# Substitutions in a minibinder against a Glossina BPM/SPOP BACK domain-containing protein

The target is a BPM/SPOP BACK domain-containing protein from Glossina, possibly a single domain of it.

Target sequence: MYVMHVICSYALEDLKGMCENALDVTLSVEKAAETLVSADLHTATQLKAQSIIFIKTHLTDVMQTQGWQDVIRTHPDLIMEVSRAFAKQINL

Starting binder: MSKKEEIKDRAKAFIEALLENVEAFKKLYKKLKKDPNNPELRKTYKAYGKLVEWAFQAFYNFLEENEDEDMEDLEEIFDEIYDEFEEINN

A model of the two together, with the target as the first chain:
């Protein structure tokens, strides 16, 4: 995760695409919340969207992780973004 | 925009998101009532209900961090929305 964090910090548009592809390989239930926070912090827009999609797909498992519990305390805006993504899916 | 106004705008955005979530949860509730023995639907309903609970918790945490701001009107709206949610989150 540290290497991806550094790459995302220096990302040009092409490098952001490469980071997102590489991180998609490593995106997991245990790391999803951490990845969302990192993507938001570094303005990695596509990675953030992919993280939200992953969390939506694996919600019941992600919600049980310590990383998710930490985000609830530390990043309420991100919790709201995830919840809105769910709401849009259901309201359609 | 002042810092005080920015915080209030964020609070309003939280309220709007909570309203959207409760509306979606009500739709899911109606689907569950029409197909109550669907195990995937019940699982989704319970998971989304929990996510909505955490969205309310996130707003509460936001209010705790900004307790110096006068948000009493938004807190009243929050309480009304929460009551609507709790009526169906069984």
């Amino acid at each position: 995760m540290y290497v991806m964090h550094v790459i995302c910090s220096y990302a040009l548009e092409d490098l952001k695409g490469m980071c997102e592809n590489a991180l998609d390989v490593t995106l997991s239930v245990e790391k999803a919340a951490e990845t969302l926070v990192s993507a938001d912090l570094h303005t990695a827009t596509q990675l953030k969207a992919q993280s939200i999609i992953f969390i939506k797909t694996h919600l019941t498992d992600v919600m049980q992780t310590q990383g998710w519990q930490d985000v609830i305390r530390t990043h309420p805006d991100l919790i709201m973004e995830v919840s809105r993504a769910f709401a849009k899916q259901i309201n359609l | 925009m002042s810092k005080k106004e920015e915080i209030k705008d964020r609070a309003k955005a939280f309220i709007e998101a909570l309203l959207e979530n409760v509306e979606a949860f009500k739709k899911l509730y109606k689907k569950l009532k029409k197909d109550p023995n669907n195990p995937e639907l019940r699982k989704t309903y319970k998971a989304y209900g929990k996510l909505v609970e955490w969205a309310f918790q996130a707003f509460y945490n936001f209010l705790e961090e900004n307790e110096d701001e006068d948000m009493e009107d938004l807190e009243e709206i929050f309480d009304e929305i929460y009551d609507e949610f709790e009526e169906i989150n069984n």

All structures are generated by a model, and all effects on binding are predicted from them rather than measured.

## Design 1: K50W

Set against the starting binder, the K50W variant is predicted to bind about equally well. On binder helix 2, tryptophan rests against target M63 just as lysine does, while nearby binder W54 trades target W68 for Q69. The larger hydrophobic surface brings no evident benefit, so the starting binder remains the working design.

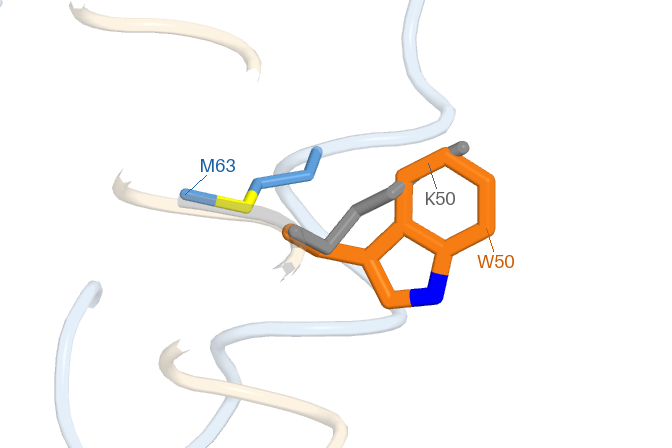
K50W beside target M63, with the old binder laid onto the new pose, the old side chain gray, the new one orange and the target residue blue. Dashes in these pictures mark polar contacts in a single prediction; the text goes by what most predictions agree on, which may be fewer bonds.

## Design 2: F14V

The expectation is that F14V greatly weakens binding. F14, on binder helix 1, lies against target P76, D77 and M80. The variant cannot be placed reliably, so its contacts are unknown, but valine is plausibly too short to cover the patch that the aromatic ring spans. F14 is retained.

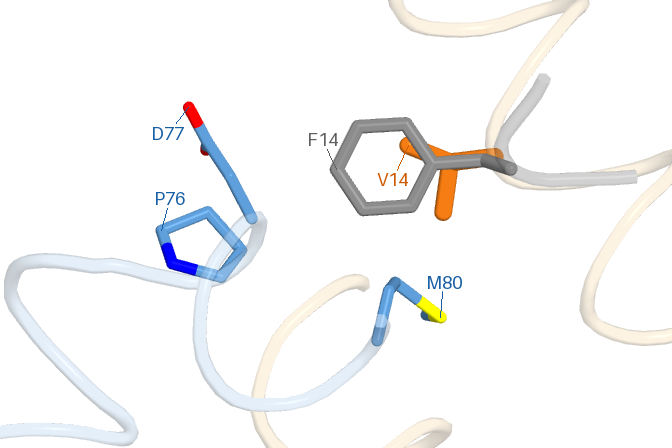
F14V with target P76, D77 and M80.

## Design 3: L18I

Put simply, L18I is predicted to make the binder hold the target less tightly. L18, on helix 1, touches target M80, whereas the isoleucine variant yields no dependable bound structure. The two side chains match in size and are both hydrophobic, which suggests that their branching matters. Leucine stays.

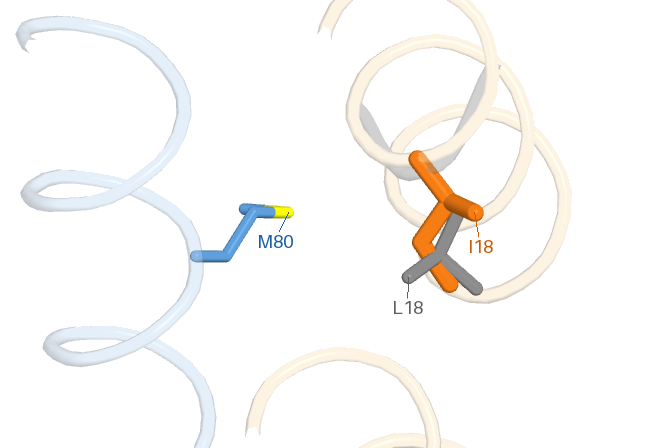
L18I next to target M80.

## Design 4: K50Q

Predicted affinity improves after K50Q. Glutamine keeps the contact with target M63, while binder N61 loses its hydrogen bond to the backbone of target I72. These contacts do not explain the gain, and simply removing the charge is not enough, since tryptophan is also neutral. K50Q enters the working design.

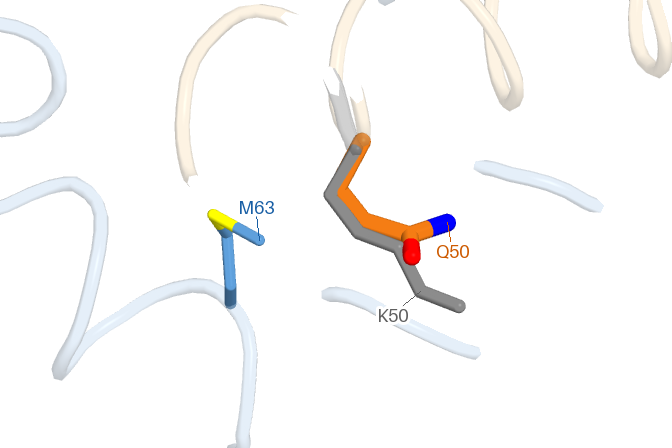
K50Q alongside target M63.

## Design 5: A55G

Compared with the working design, the A55G variant is a weaker binder in the model. The A55 methyl group on helix 2 sits against target M80, whereas glycine only grazes I79 and M80. Binder N21 and K27 also lose hydrogen bonds to target S83 and the N91 backbone, respectively. Glycine may both loosen packing and destabilize the helix, and it is not adopted.

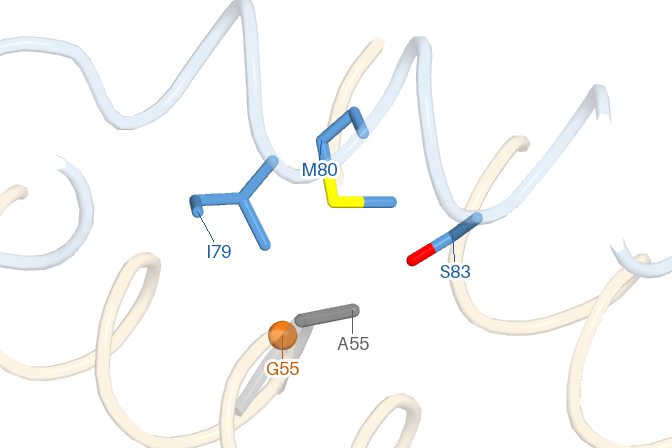
A55G with target I79, M80 and S83.

## Design 6: N21I

N21I is expected to weaken binding. N21, on binder helix 1, touches target S83 and forms a hydrogen bond with it. Isoleucine meets target S83 and R84, but its side chain cannot make that bond. Binder K27 also loses target N91, and new contacts with target A87 and I90 apparently fail to compensate. N21 is kept.

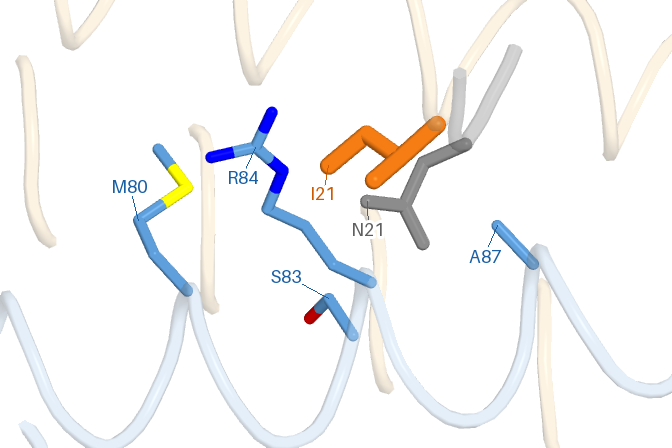
N21I among target M80, S83, R84 and A87.

## Design 7: A17V

In short, A17V tightens the binder's modelled hold on the target. In the working design, A17 on helix 1 only brushes target M80 and R84, whereas valine fits against both. Its extra methyl groups probably fill space beside the methionine and the aliphatic part of the arginine. A17V is carried forward with K50Q.

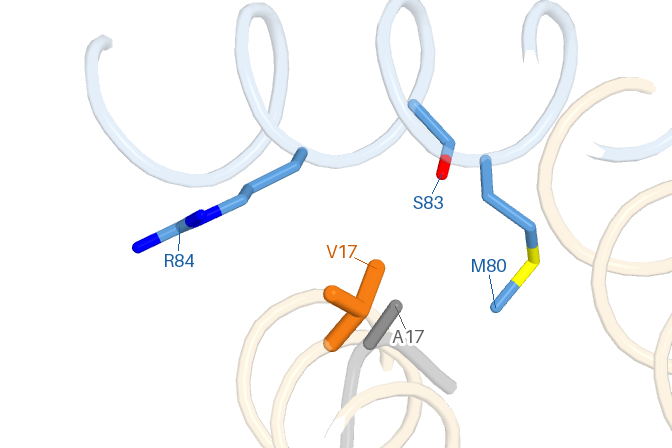
A17V with target M80, S83 and R84.

## Design 8: L18I

Computed affinity falls after L18I, now made beside binder V17. Isoleucine contacts target M80 as leucine does, and binder F14 gains contact with target D77, so the contacts alone do not account for the loss. The same result in two backgrounds points to a preference for leucine's shape or its greater helix propensity. L18 remains.

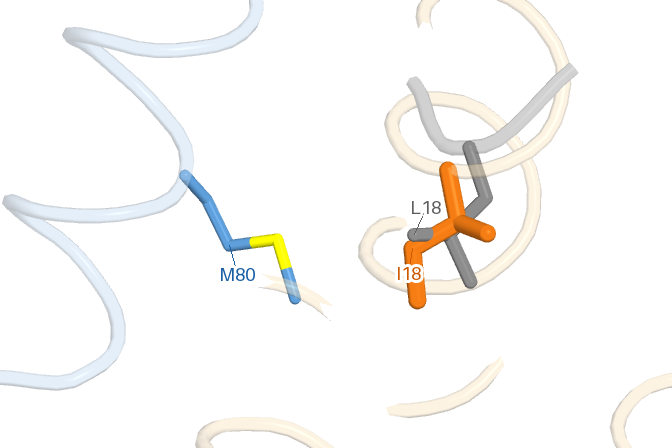
L18I beside target M80.

## Design 9: A24F

Relative to the working design, the A24F variant is predicted to be a far weaker binder. A24, on helix 1, nestles against target A87 and I90, and its backbone forms a hydrogen bond with target N91. No trustworthy arrangement emerges with phenylalanine, probably because the ring does not fit where the helices approach closely. Alanine is retained.

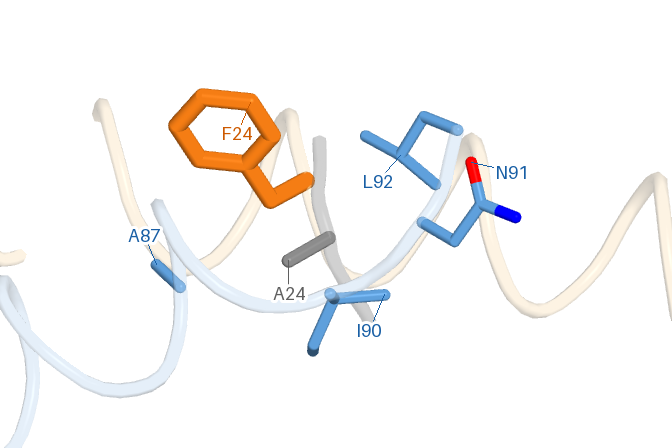
A24F with target A87, I90, N91 and L92.

## Design 10: A58Y

The prediction is that A58Y leaves binding essentially unchanged. A58, on binder helix 2, contacts target P76 and M80, and tyrosine keeps both while also reaching D77. The site seems to accommodate the ring without profiting from it, and the working design keeps alanine.

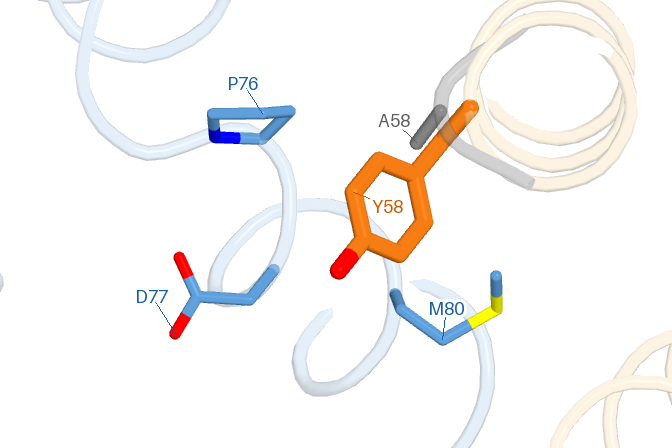
A58Y near target P76, D77 and M80.

## Design 11: E23Q

With E23Q, the binder is expected to hold the target about as tightly as before. E23, on helix 1, rests against target N91, which glutamine scarcely reaches. Neither this contact nor the negative charge appears to contribute much. The substitution is not carried forward.

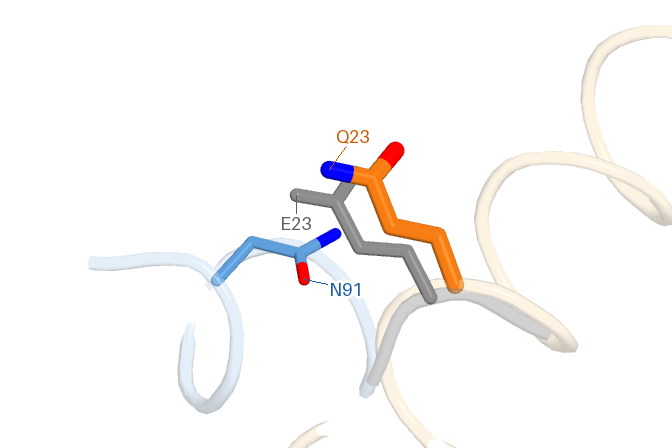
E23Q beside target N91.

## Design 12: Y48H

Modelled affinity is reduced after Y48H. Y48, on binder helix 2, lies against target F86 and I90. Histidine keeps these partners, and binder L28 gains contact with I90. The loss may therefore reflect the quality of the packing, with a smaller, more polar ring covering this hydrophobic patch less well. Y48 stays.

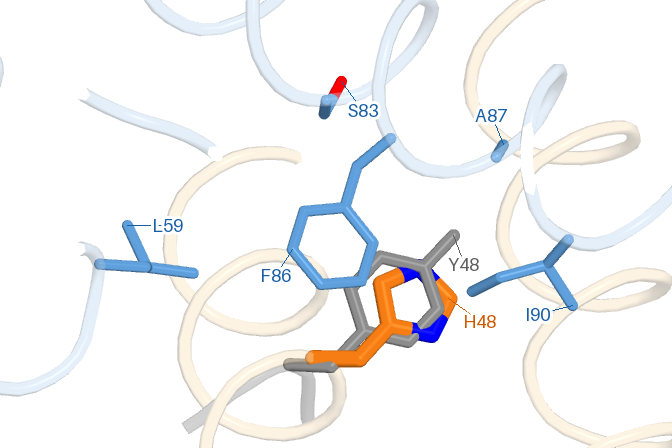
Y48H with target L59, S83, F86, A87 and I90.

## Design 13: L18E

The L18E variant is computed to be a weaker binder than the working design. Leucine's packing against target M80 dwindles to a marginal contact with glutamate. A carboxylate is costly to bury beside methionine, and together with L18I this suggests that the position needs both hydrophobicity and a suitable shape. L18 is kept.

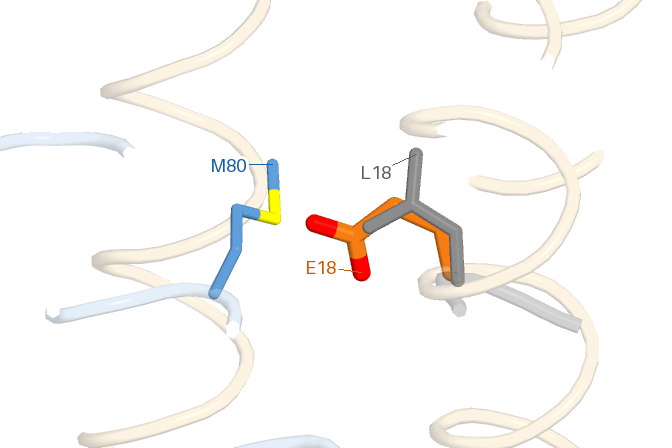
L18E next to target M80.

## Design 14: A58W

The model indicates that A58W weakens binding. Tryptophan touches target P76 and M80, as alanine does, so the contacts offer no clear explanation. Because tyrosine is tolerated here, the site evidently has some room, though perhaps too little for a fused ring system. A58 remains in the working design.

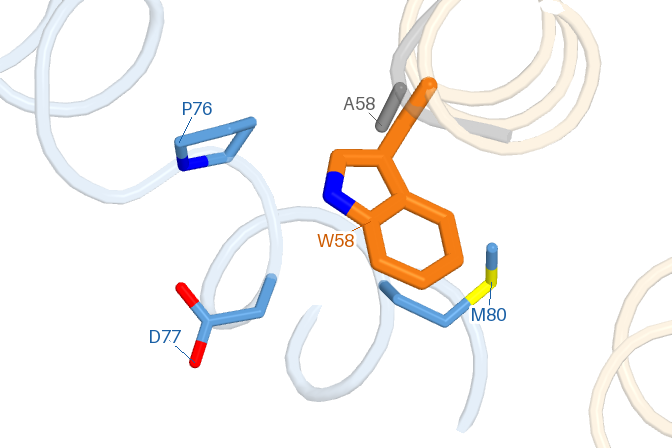
A58W with target P76, D77 and M80.

## Design 15: N21A

Put simply, N21A is predicted to make the binder hold the target much less tightly. Alanine gives up both the hydrogen bond and the packing with target S83, and only skims target A87. New contacts elsewhere, including a hydrogen bond from binder Y48 to the S83 backbone, do not make up for this. Isoleucine may cost less because it at least preserves packing. N21 is retained.

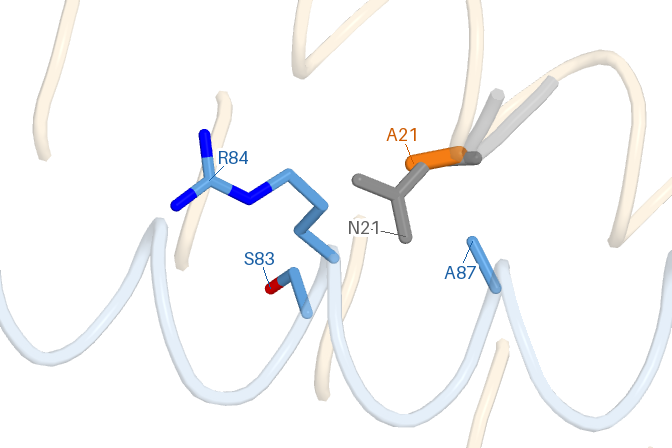
N21A near target S83, R84 and A87.

## Design 16: W54T

Predicted affinity rises after W54T. On binder helix 2, tryptophan contacts target M63, W68 and I72, and threonine exchanges M63 for I79. Binder F14 gains packing against target P76 and D77, as does binder E20 against target R84, although binder K27 loses its hydrogen bond to the target N91 backbone. The smaller side chain may let both helices settle more closely. W54T is adopted.

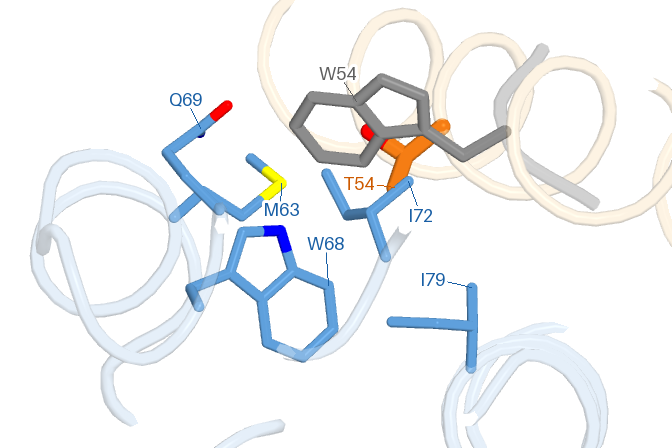
W54T with target M63, W68, Q69, I72 and I79.

## The resulting binder

The best design overall is A17V/K50Q/W54T. It is predicted to bind far better than the starting binder, and its interface is modelled with confidence.

Final sequence: MSKKEEIKDRAKAFIEVLLENVEAFKKLYKKLKKDPNNPELRKTYKAYGQLVETAFQAFYNFLEENEDEDMEDLEEIFDEIYDEFEEINN

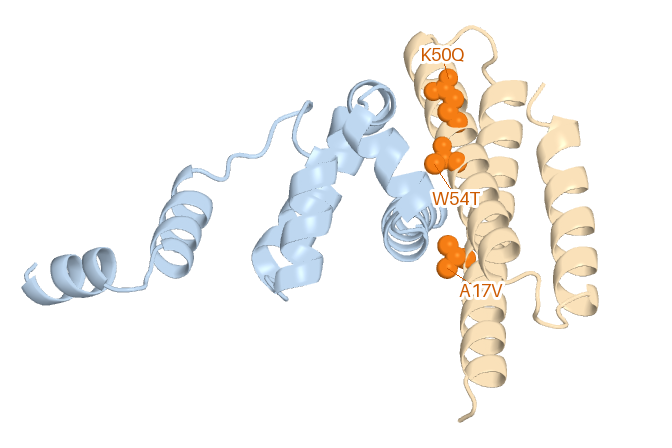
The whole final complex, with the target pale blue, the binder pale orange and the A17V/K50Q/W54T side chains as orange spheres.

## What the target wants from a binder

The predictions favor closely fitted hydrophobic packing around target M80, supplied by an aromatic ring at binder position 14, valine at 17, leucine at 18 and alanine at 55. Farther along that target helix, they favor asparagine at binder position 21 to hydrogen bond with S83, a small residue at 24 against A87 and I90, and tyrosine at 48 over F86 and I90. Glutamine is preferred at binder position 50, beside target M63, and compact threonine at 54, against target W68, I72 and I79.

Binder L51 occupies a largely hydrophobic site formed by target L59, M63, W68, S83 and F86, while binder R10 and E20 form salt bridges with target D77 and R84, respectively. These positions are not varied, so their importance is untested.

The predictions argue against shrinking binder F14 or A55, replacing L18 with isoleucine or glutamate, removing the N21 amide, or exchanging Y48 for histidine. Added aromatic bulk brings no predicted gain wherever it is tried: tryptophan at binder position 50 and tyrosine at 58 are merely tolerated, while tryptophan at 58 and especially phenylalanine at 24 are best avoided.